User: The target is a DUF3253 domain-containing protein from Pseudomonadota.

Target sequence: MIDSDPIDRISAAIMDYLAIRPQAADSLEGIHHWWINWAGQEAPLEMTQLALESLAAKGQLQVRLLAGREIWSRAPAKQG

Starting nanobody, numbered sequentially: EVQLVESGGGLVQAGGSLRLSCVASGIIIENKMIAWYRQPPGNERDWVATIYRDRTYYADSVKGRFTVSRDNAKNTLYLQMNSLEPEDTATYYCWDNLRDIWGQGTLVTVSS

Modelled complex:
């Protein structure tokens, strides 16, 4: 039933948000607070960091450094 | 000019080991998100492993057999591949997340 890794659930929420808003970009804190509906069960910020790194590691997100902050966004389209 | 150059590919028997190198120039790879992908013949590129800062990430199919690391002094990313299987046959590429830059690839063939 619900036995998924919290990181997997957070990752899915991030990608669902980007499916609706493909141009969205934000910092860890912005994504944590605004892209994810916690429904009263907010995970530690560190779990969102790990989800972002995992998604980017797999090529689904891009991370760039802008004014000293990491900004996360949908990765550019890959070759088909 | 930013370049990633893979090397170390070759023919190896199943059960064997091989170490791939990805030498970067024009960028410093320390603390950057750099990954290994592979493209089996006639198939799409599949993610293999990534290093970012002090963390490493692996596809389920290679966990426990492959290890990604980097040597900052040589500006080089490595992929140590152990317990190789015929299914690991592919062209292996390194990839820079930020710039979306790929190397030219190095062919690995695993024979039974």
């Amino acid at each position: 039933m619900i036995d998924s890794d919290p990181i997997d659930r957070i990752s899915a929420a991030i990608m669902d948000y980007l499916a609706i808003r493909p141009q969205a970009a934000d910092s860890l804190e912005g994504i944590h607070h605004w892209w994810i509906n916690w429904a009263g069960q907010e995970a530690p910020l560190e779990m969102t960091q790990l989800a972002l790194e995992s998604l980017a590691a797999k090529g689904q997100l891009q991370v760039r450094l802008l004014a000293g902050r990491e900004i996360w966004s949908r990765a550019p389209a890959k070759q088909g | 000019e930013v370049q990633l150059v893979e090397s170390g590919g070759g023919l190896v028997q199943a059960g064997g080991s091989l170490r791939l190198s990805c030498v970067a120039s024009g960028i410093i790879i320390e603390n950057k998100m750099i990954a290994w992908y592979r493209q089996p013949p006639g198939n799409e590129r599949d993610w293999v492993a990534t290093i970012y800062r002090d963390r490493t990430y692996y596809a389920d199919s290679v966990k426990g057999r492959f290890t990604v690391s980097r040597d900052n002094a040589k500006n080089t990313l490595y992929l140590q591949m152990n317990s190789l299987e015929p299914e690991d046959t592919a062209t292996y590429y390194c990839w820079d997340n930020l710039r979306d830059i790929w190397g030219q690839g190095t062919l690995v063939t695993v024979s039974s």

Reply: All structures and binding effects here are computed rather than measured, so they may be mistaken.

User: What does asparagine do in place of the nanobody's Leu98, in CDR3?

Reply: It is predicted to stabilize the complex and becomes the running best. The backbone hydrogen bond to the target's Gln62 stays, while leucine's packing against Arg64 goes. A small polar residue may suit these polar surroundings, though no new contact explains the gain.

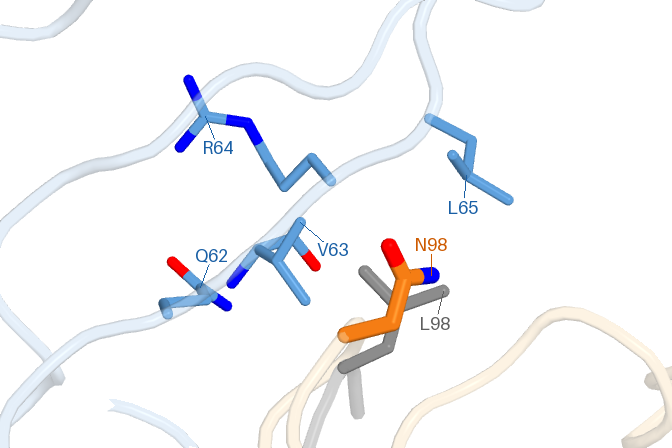
Asparagine (orange) in place of Leu98 (gray), with the target's Gln62 and Arg64 in blue. Each close-up shows one of several predicted models, with close polar atoms joined by dashes; the discussion ignores those that don't recur across predictions.

User: And proline in place of Thr50, in CDR2?

Reply: That mutant scores far below the running best. Threonine hydrogen-bonds to the backbone of the target's Ala57. Proline still touches Ala57 but cannot donate that bond, and the nanobody's Trp47 loses its hold there too.

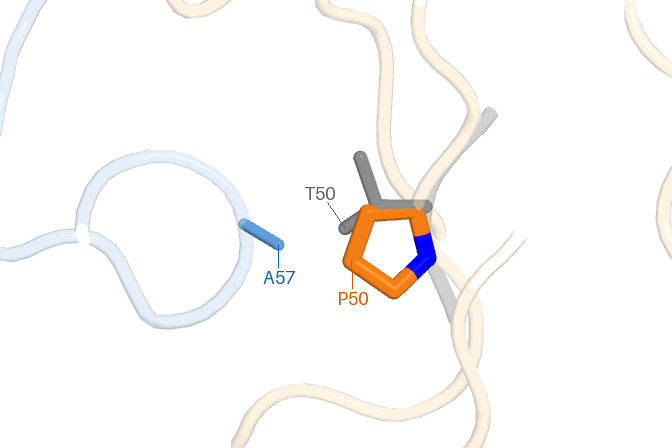
Proline in place of Thr50, beside the target's Ala57.

User: How about lysine in place of Asp100, in CDR3?

Reply: The prediction is strong destabilization. Aspartate rests against the target's Pro76, whereas lysine yields no reliable binding arrangement. The charge reversal may be responsible, but that contact alone doesn't explain it.

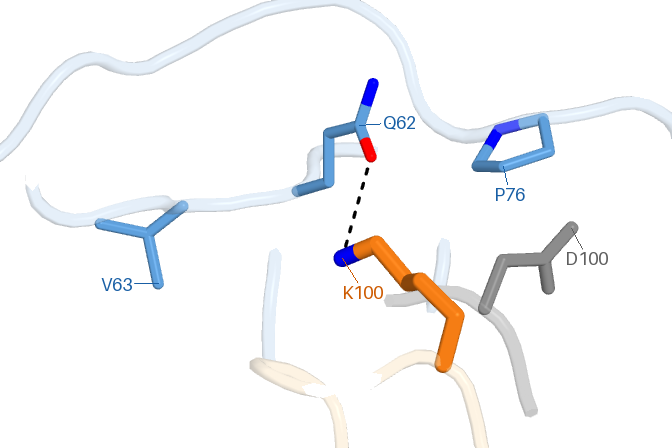
Lysine in place of Asp100, with the target's Gln62, Val63 and Pro76.

User: What about serine in place of Thr50?

Reply: It scores above the running best and takes over, with Asn98 retained. Serine preserves both the hydrogen bond and the packing at the target's Ala57, while the nanobody's Met33 trades contact with Val63 for Glu53. Keeping the hydroxyl with less bulk may allow a closer fit.

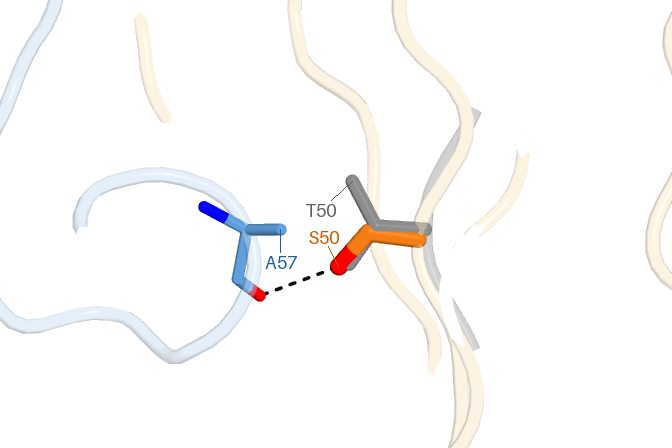
Serine in place of Thr50, beside the target's Ala57.

User: Lysine in place of Met33, in CDR1?

Reply: This is predicted to destabilize the complex severely. Methionine lies against the target's Glu53, Ala56 and Ala57, and with lysine the nanobody cannot be placed with confidence. Burying a charge against two alanines is probably costly.

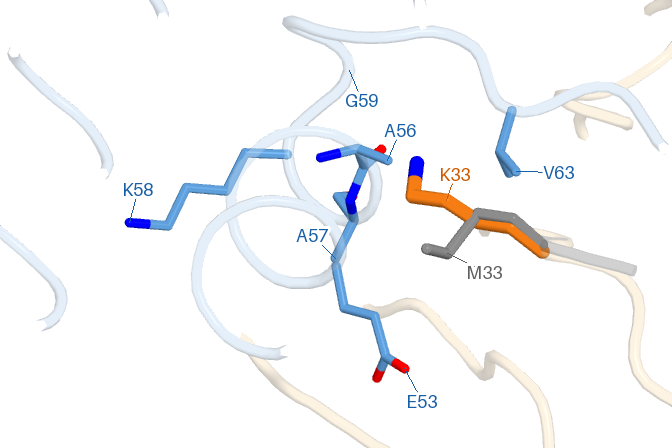
Lysine in place of Met33, laid onto the earlier design's pose, with the target's Glu53, Ala56 and Ala57.

User: How does arginine fare in place of Tyr57, in CDR2?

Reply: It scores far below the running best. Tyrosine hydrogen-bonds to the target's Glu53 and covers Glu53, Ser54 and Ala57 on a helix, while arginine keeps only the Ser54 contact. The nanobody shifts, breaking the bonds from its Trp47 and Ser50 to Ala57 and from its Asn97 to Gln62.

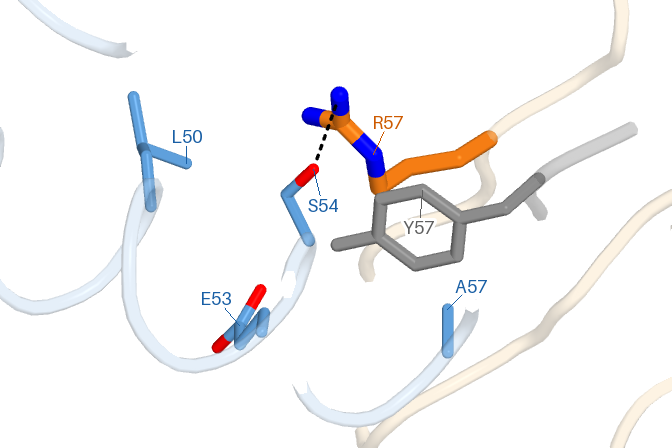
Arginine in place of Tyr57, with the target's Glu53, Ser54 and Ala57.

User: Leucine in place of Tyr52, also in CDR2?

Reply: A large loss of stability is predicted. Tyrosine contacts the target's Glu53 and Glu70, hydrogen-bonding to the latter, but leucine reaches only Glu53. The nanobody's Met33 and Arg55 also lose packing, suggesting that the ring supports its neighbours.

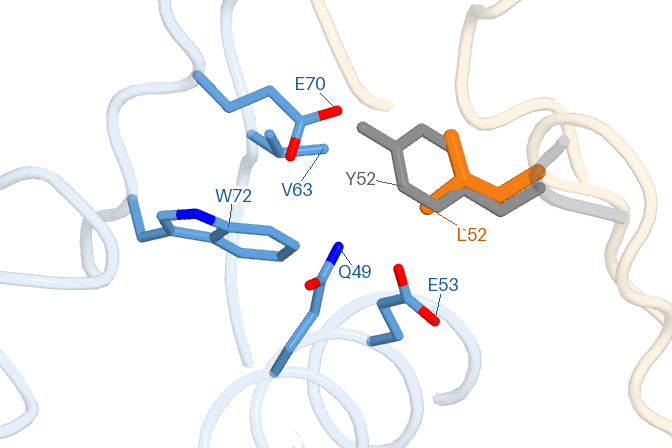
Leucine in place of Tyr52, with the target's Glu53 and Glu70.

User: And histidine in place of Tyr57?

Reply: This mutant falls far below the running best. Histidine keeps a hydrogen bond to the target's Glu53 but none of tyrosine's packing. Despite new contacts elsewhere, the nanobody's Trp47 and Ser50 lose their bonds to Ala57, so bonding to Glu53 seems insufficient.

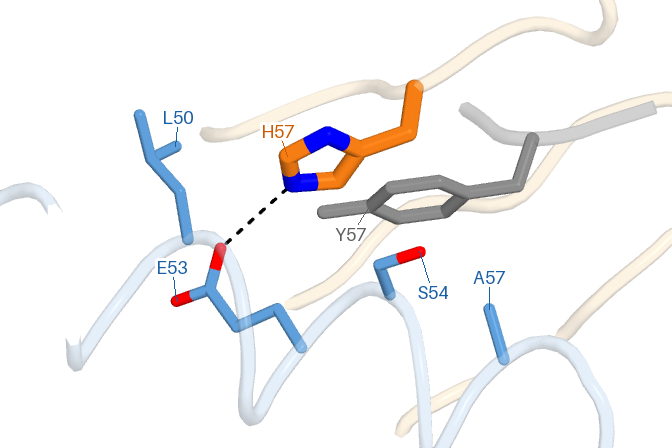
Histidine in place of Tyr57, with the target's Glu53, Ser54 and Ala57.

User: What happens with threonine in place of Asn97, in CDR3?

Reply: It is predicted to destabilize the complex greatly. Asparagine hydrogen-bonds to the backbone of the target's Leu61 and Val63, and its own backbone bonds to Gln62. Threonine gives no dependable arrangement, perhaps because its short, branched side chain cannot bridge that strand as an amide does.

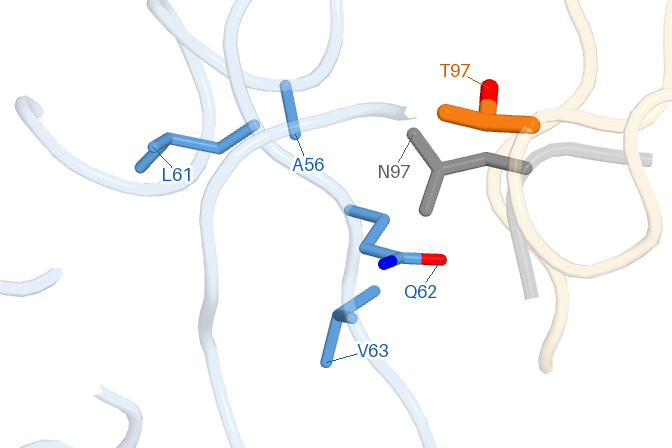
Threonine in place of Asn97, with the target's Leu61, Gln62 and Val63.

User: Arginine in place of Asn98?

Reply: That scores far below the running best. Arginine presses against the target's Arg64, where the like charges probably repel. The backbone bonds to Gln62 from nanobody positions 97 and 98 disappear, as does Asp100's contact with Pro76.

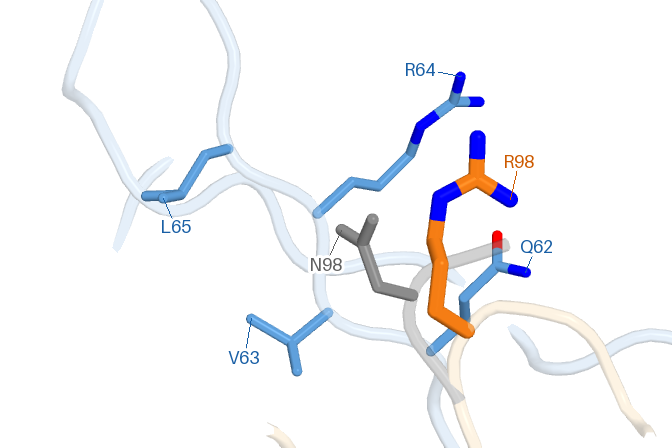
Arginine in place of Asn98, with the target's Gln62 and Arg64.

User: Proline in place of Tyr57?

Reply: Heavy destabilization is predicted, and no trustworthy placement emerges. Proline has neither tyrosine's hydroxyl for the target's Glu53 nor its reach across Ser54 and Ala57, and it may distort the nanobody's backbone.

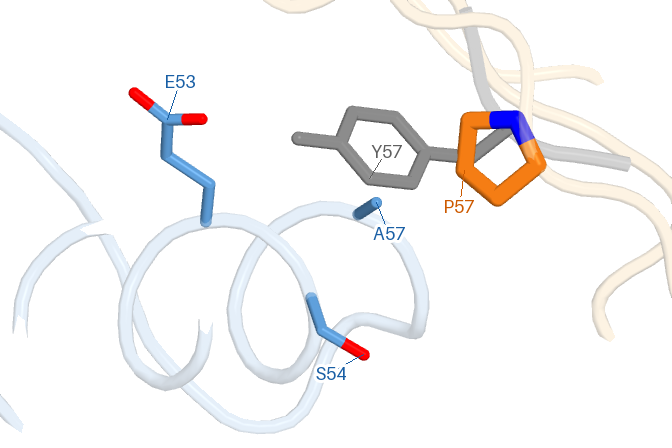
Proline in place of Tyr57, with the target's Glu53, Ser54 and Ala57.

User: What about phenylalanine in place of Tyr52?

Reply: It scores about level with the running best, which keeps tyrosine. Phenylalanine gives up the target's Glu70, hydrogen bond included, but stays against Glu53 and picks up Trp72. Given leucine's result, the aromatic ring appears to matter more than the hydroxyl.

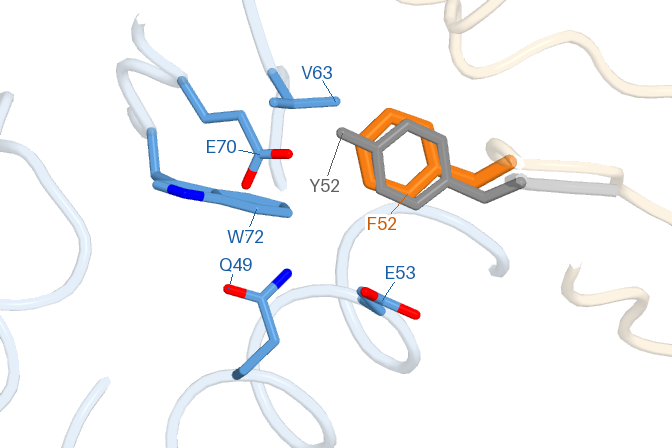
Phenylalanine in place of Tyr52, with the target's Glu53, Glu70 and Trp72.

User: Histidine in place of Arg55, in CDR2?

Reply: The mutation is predicted to destabilize the complex. Arginine forms a salt bridge with the target's Glu53 and lies along Leu50. Shorter and mostly uncharged, histidine manages only a hydrogen bond to Glu53, so both length and charge probably help.

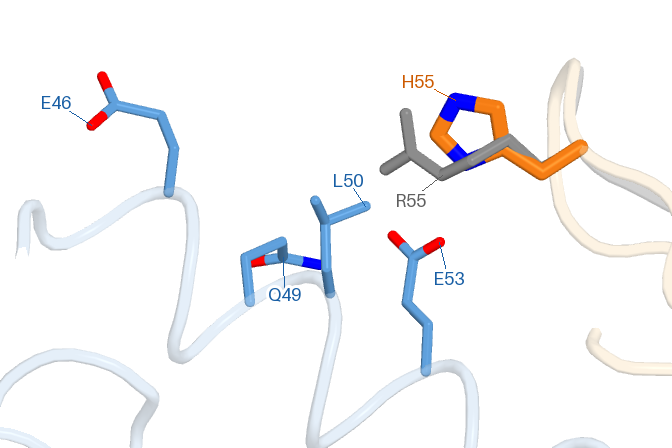
Histidine in place of Arg55, with the target's Leu50 and Glu53.

User: And isoleucine in place of Lys32, in CDR1?

Reply: It scores above the running best and succeeds it, carrying Ser50 and Asn98 along. Both side chains merely graze the target's Leu65, so the contacts don't explain the gain. An uncharged residue may sit more comfortably near that leucine.

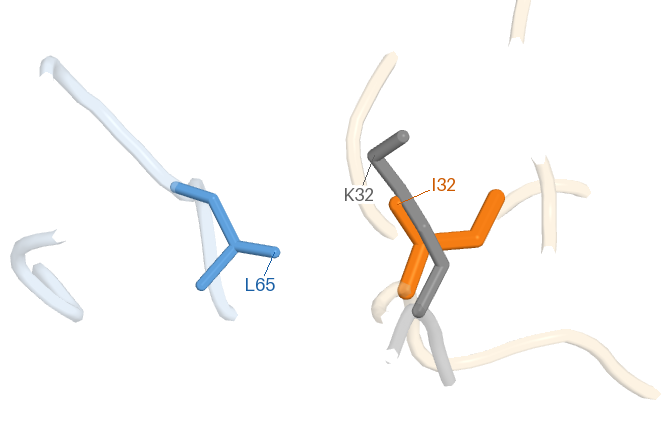
Isoleucine in place of Lys32, near the target's Leu65.

User: Glutamine in place of Tyr57?

Reply: The predicted complex is much less stable. Glutamine touches the target's Glu53 and bonds to its backbone, but leaves Ser54 and Ala57 uncovered. Although new bonds form elsewhere, the nanobody's Trp47 and Ser50 again lose theirs to Ala57, suggesting that tyrosine's broad ring holds this region in position.

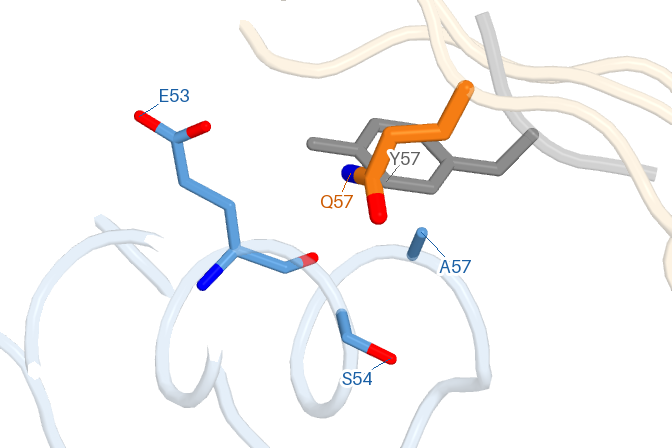
Glutamine in place of Tyr57, with the target's Glu53, Ser54 and Ala57.

User: How about histidine in place of Tyr52?

Reply: This mutant scores below the running best. Histidine keeps the Glu53 packing and the Glu70 hydrogen bond on the target, and even adds a bond to Glu53. Yet the nanobody's Met33 and Arg55 lose packing, as with leucine, so a larger ring seems more valuable than extra bonds.

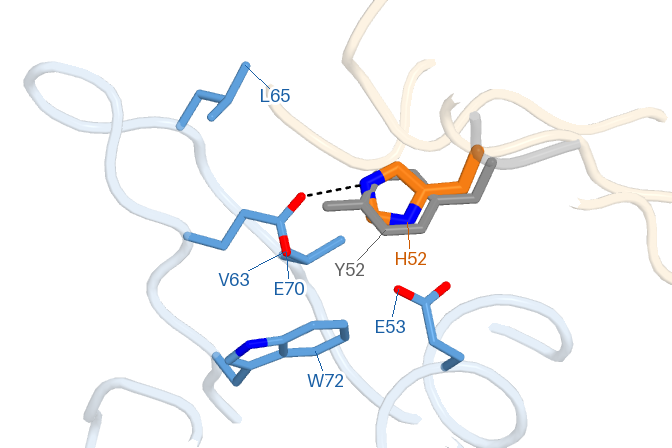
Histidine in place of Tyr52, with the target's Glu53 and Glu70.

User: Arginine in place of Trp95, in CDR3?

Reply: It is predicted to destabilize the complex substantially. Tryptophan lies against the target's Gly59 and Lys78, whereas arginine only brushes Gly59. The nanobody's Asn97 loses its bonds to Gln62 and Val63, and new contacts nearby apparently fail to compensate. A flat ring likely suits the exposed glycine, while a positive charge may clash with Lys78.

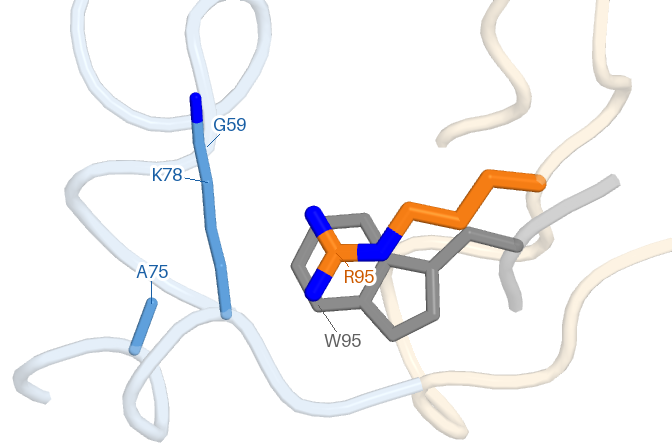
Arginine in place of Trp95, with the target's Gly59 and Lys78.

User: Which design comes out best overall?

Reply: The one combining Ile32, Ser50 and Asn98 scores far above the starting nanobody, with a confidently predicted interface.

Its sequence: EVQLVESGGGLVQAGGSLRLSCVASGIIIENIMIAWYRQPPGNERDWVASIYRDRTYYADSVKGRFTVSRDNAKNTLYLQMNSLEPEDTATYYCWDNNRDIWGQGTLVTVSS

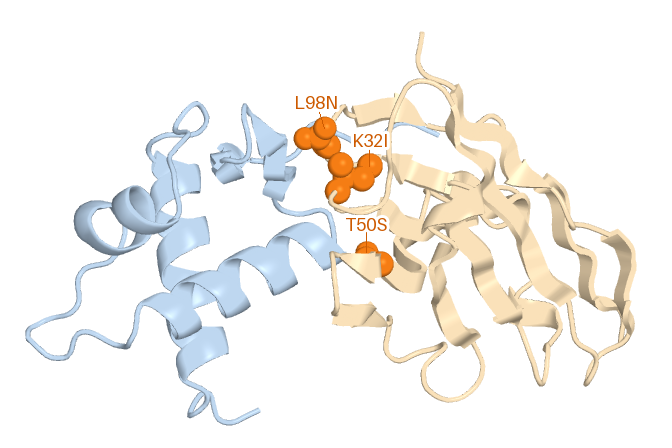
The final complex, with the target pale blue, the nanobody pale orange and the changed side chains as orange spheres.

User: So what does this target want from a binder?

Reply: The predictions favor close coverage of the target's helix around Glu53 and Ala57. On the nanobody, that means methionine at 33, a small hydroxyl at 50, tyrosine or phenylalanine at 52, arginine at 55 and tyrosine at 57. The nanobody's Trp47 also bonds to the target's Ala57 and its Arg53 pairs with Glu70, though neither is varied here.

Along the target's strand from Leu61 to Leu65, the predictions favor the nanobody's Asn97 and Asn98 for hydrogen bonds to the backbone. They also favor its Trp95 over the target's Gly59, its Asp100 beside Pro76, and isoleucine over lysine at 32.

They disfavor positive charges at nanobody positions 33, 57, 95, 98 and 100, proline at 50 or 57, threonine at 97, and giving up the large rings at 52 and 57, even for side chains that still make hydrogen bonds.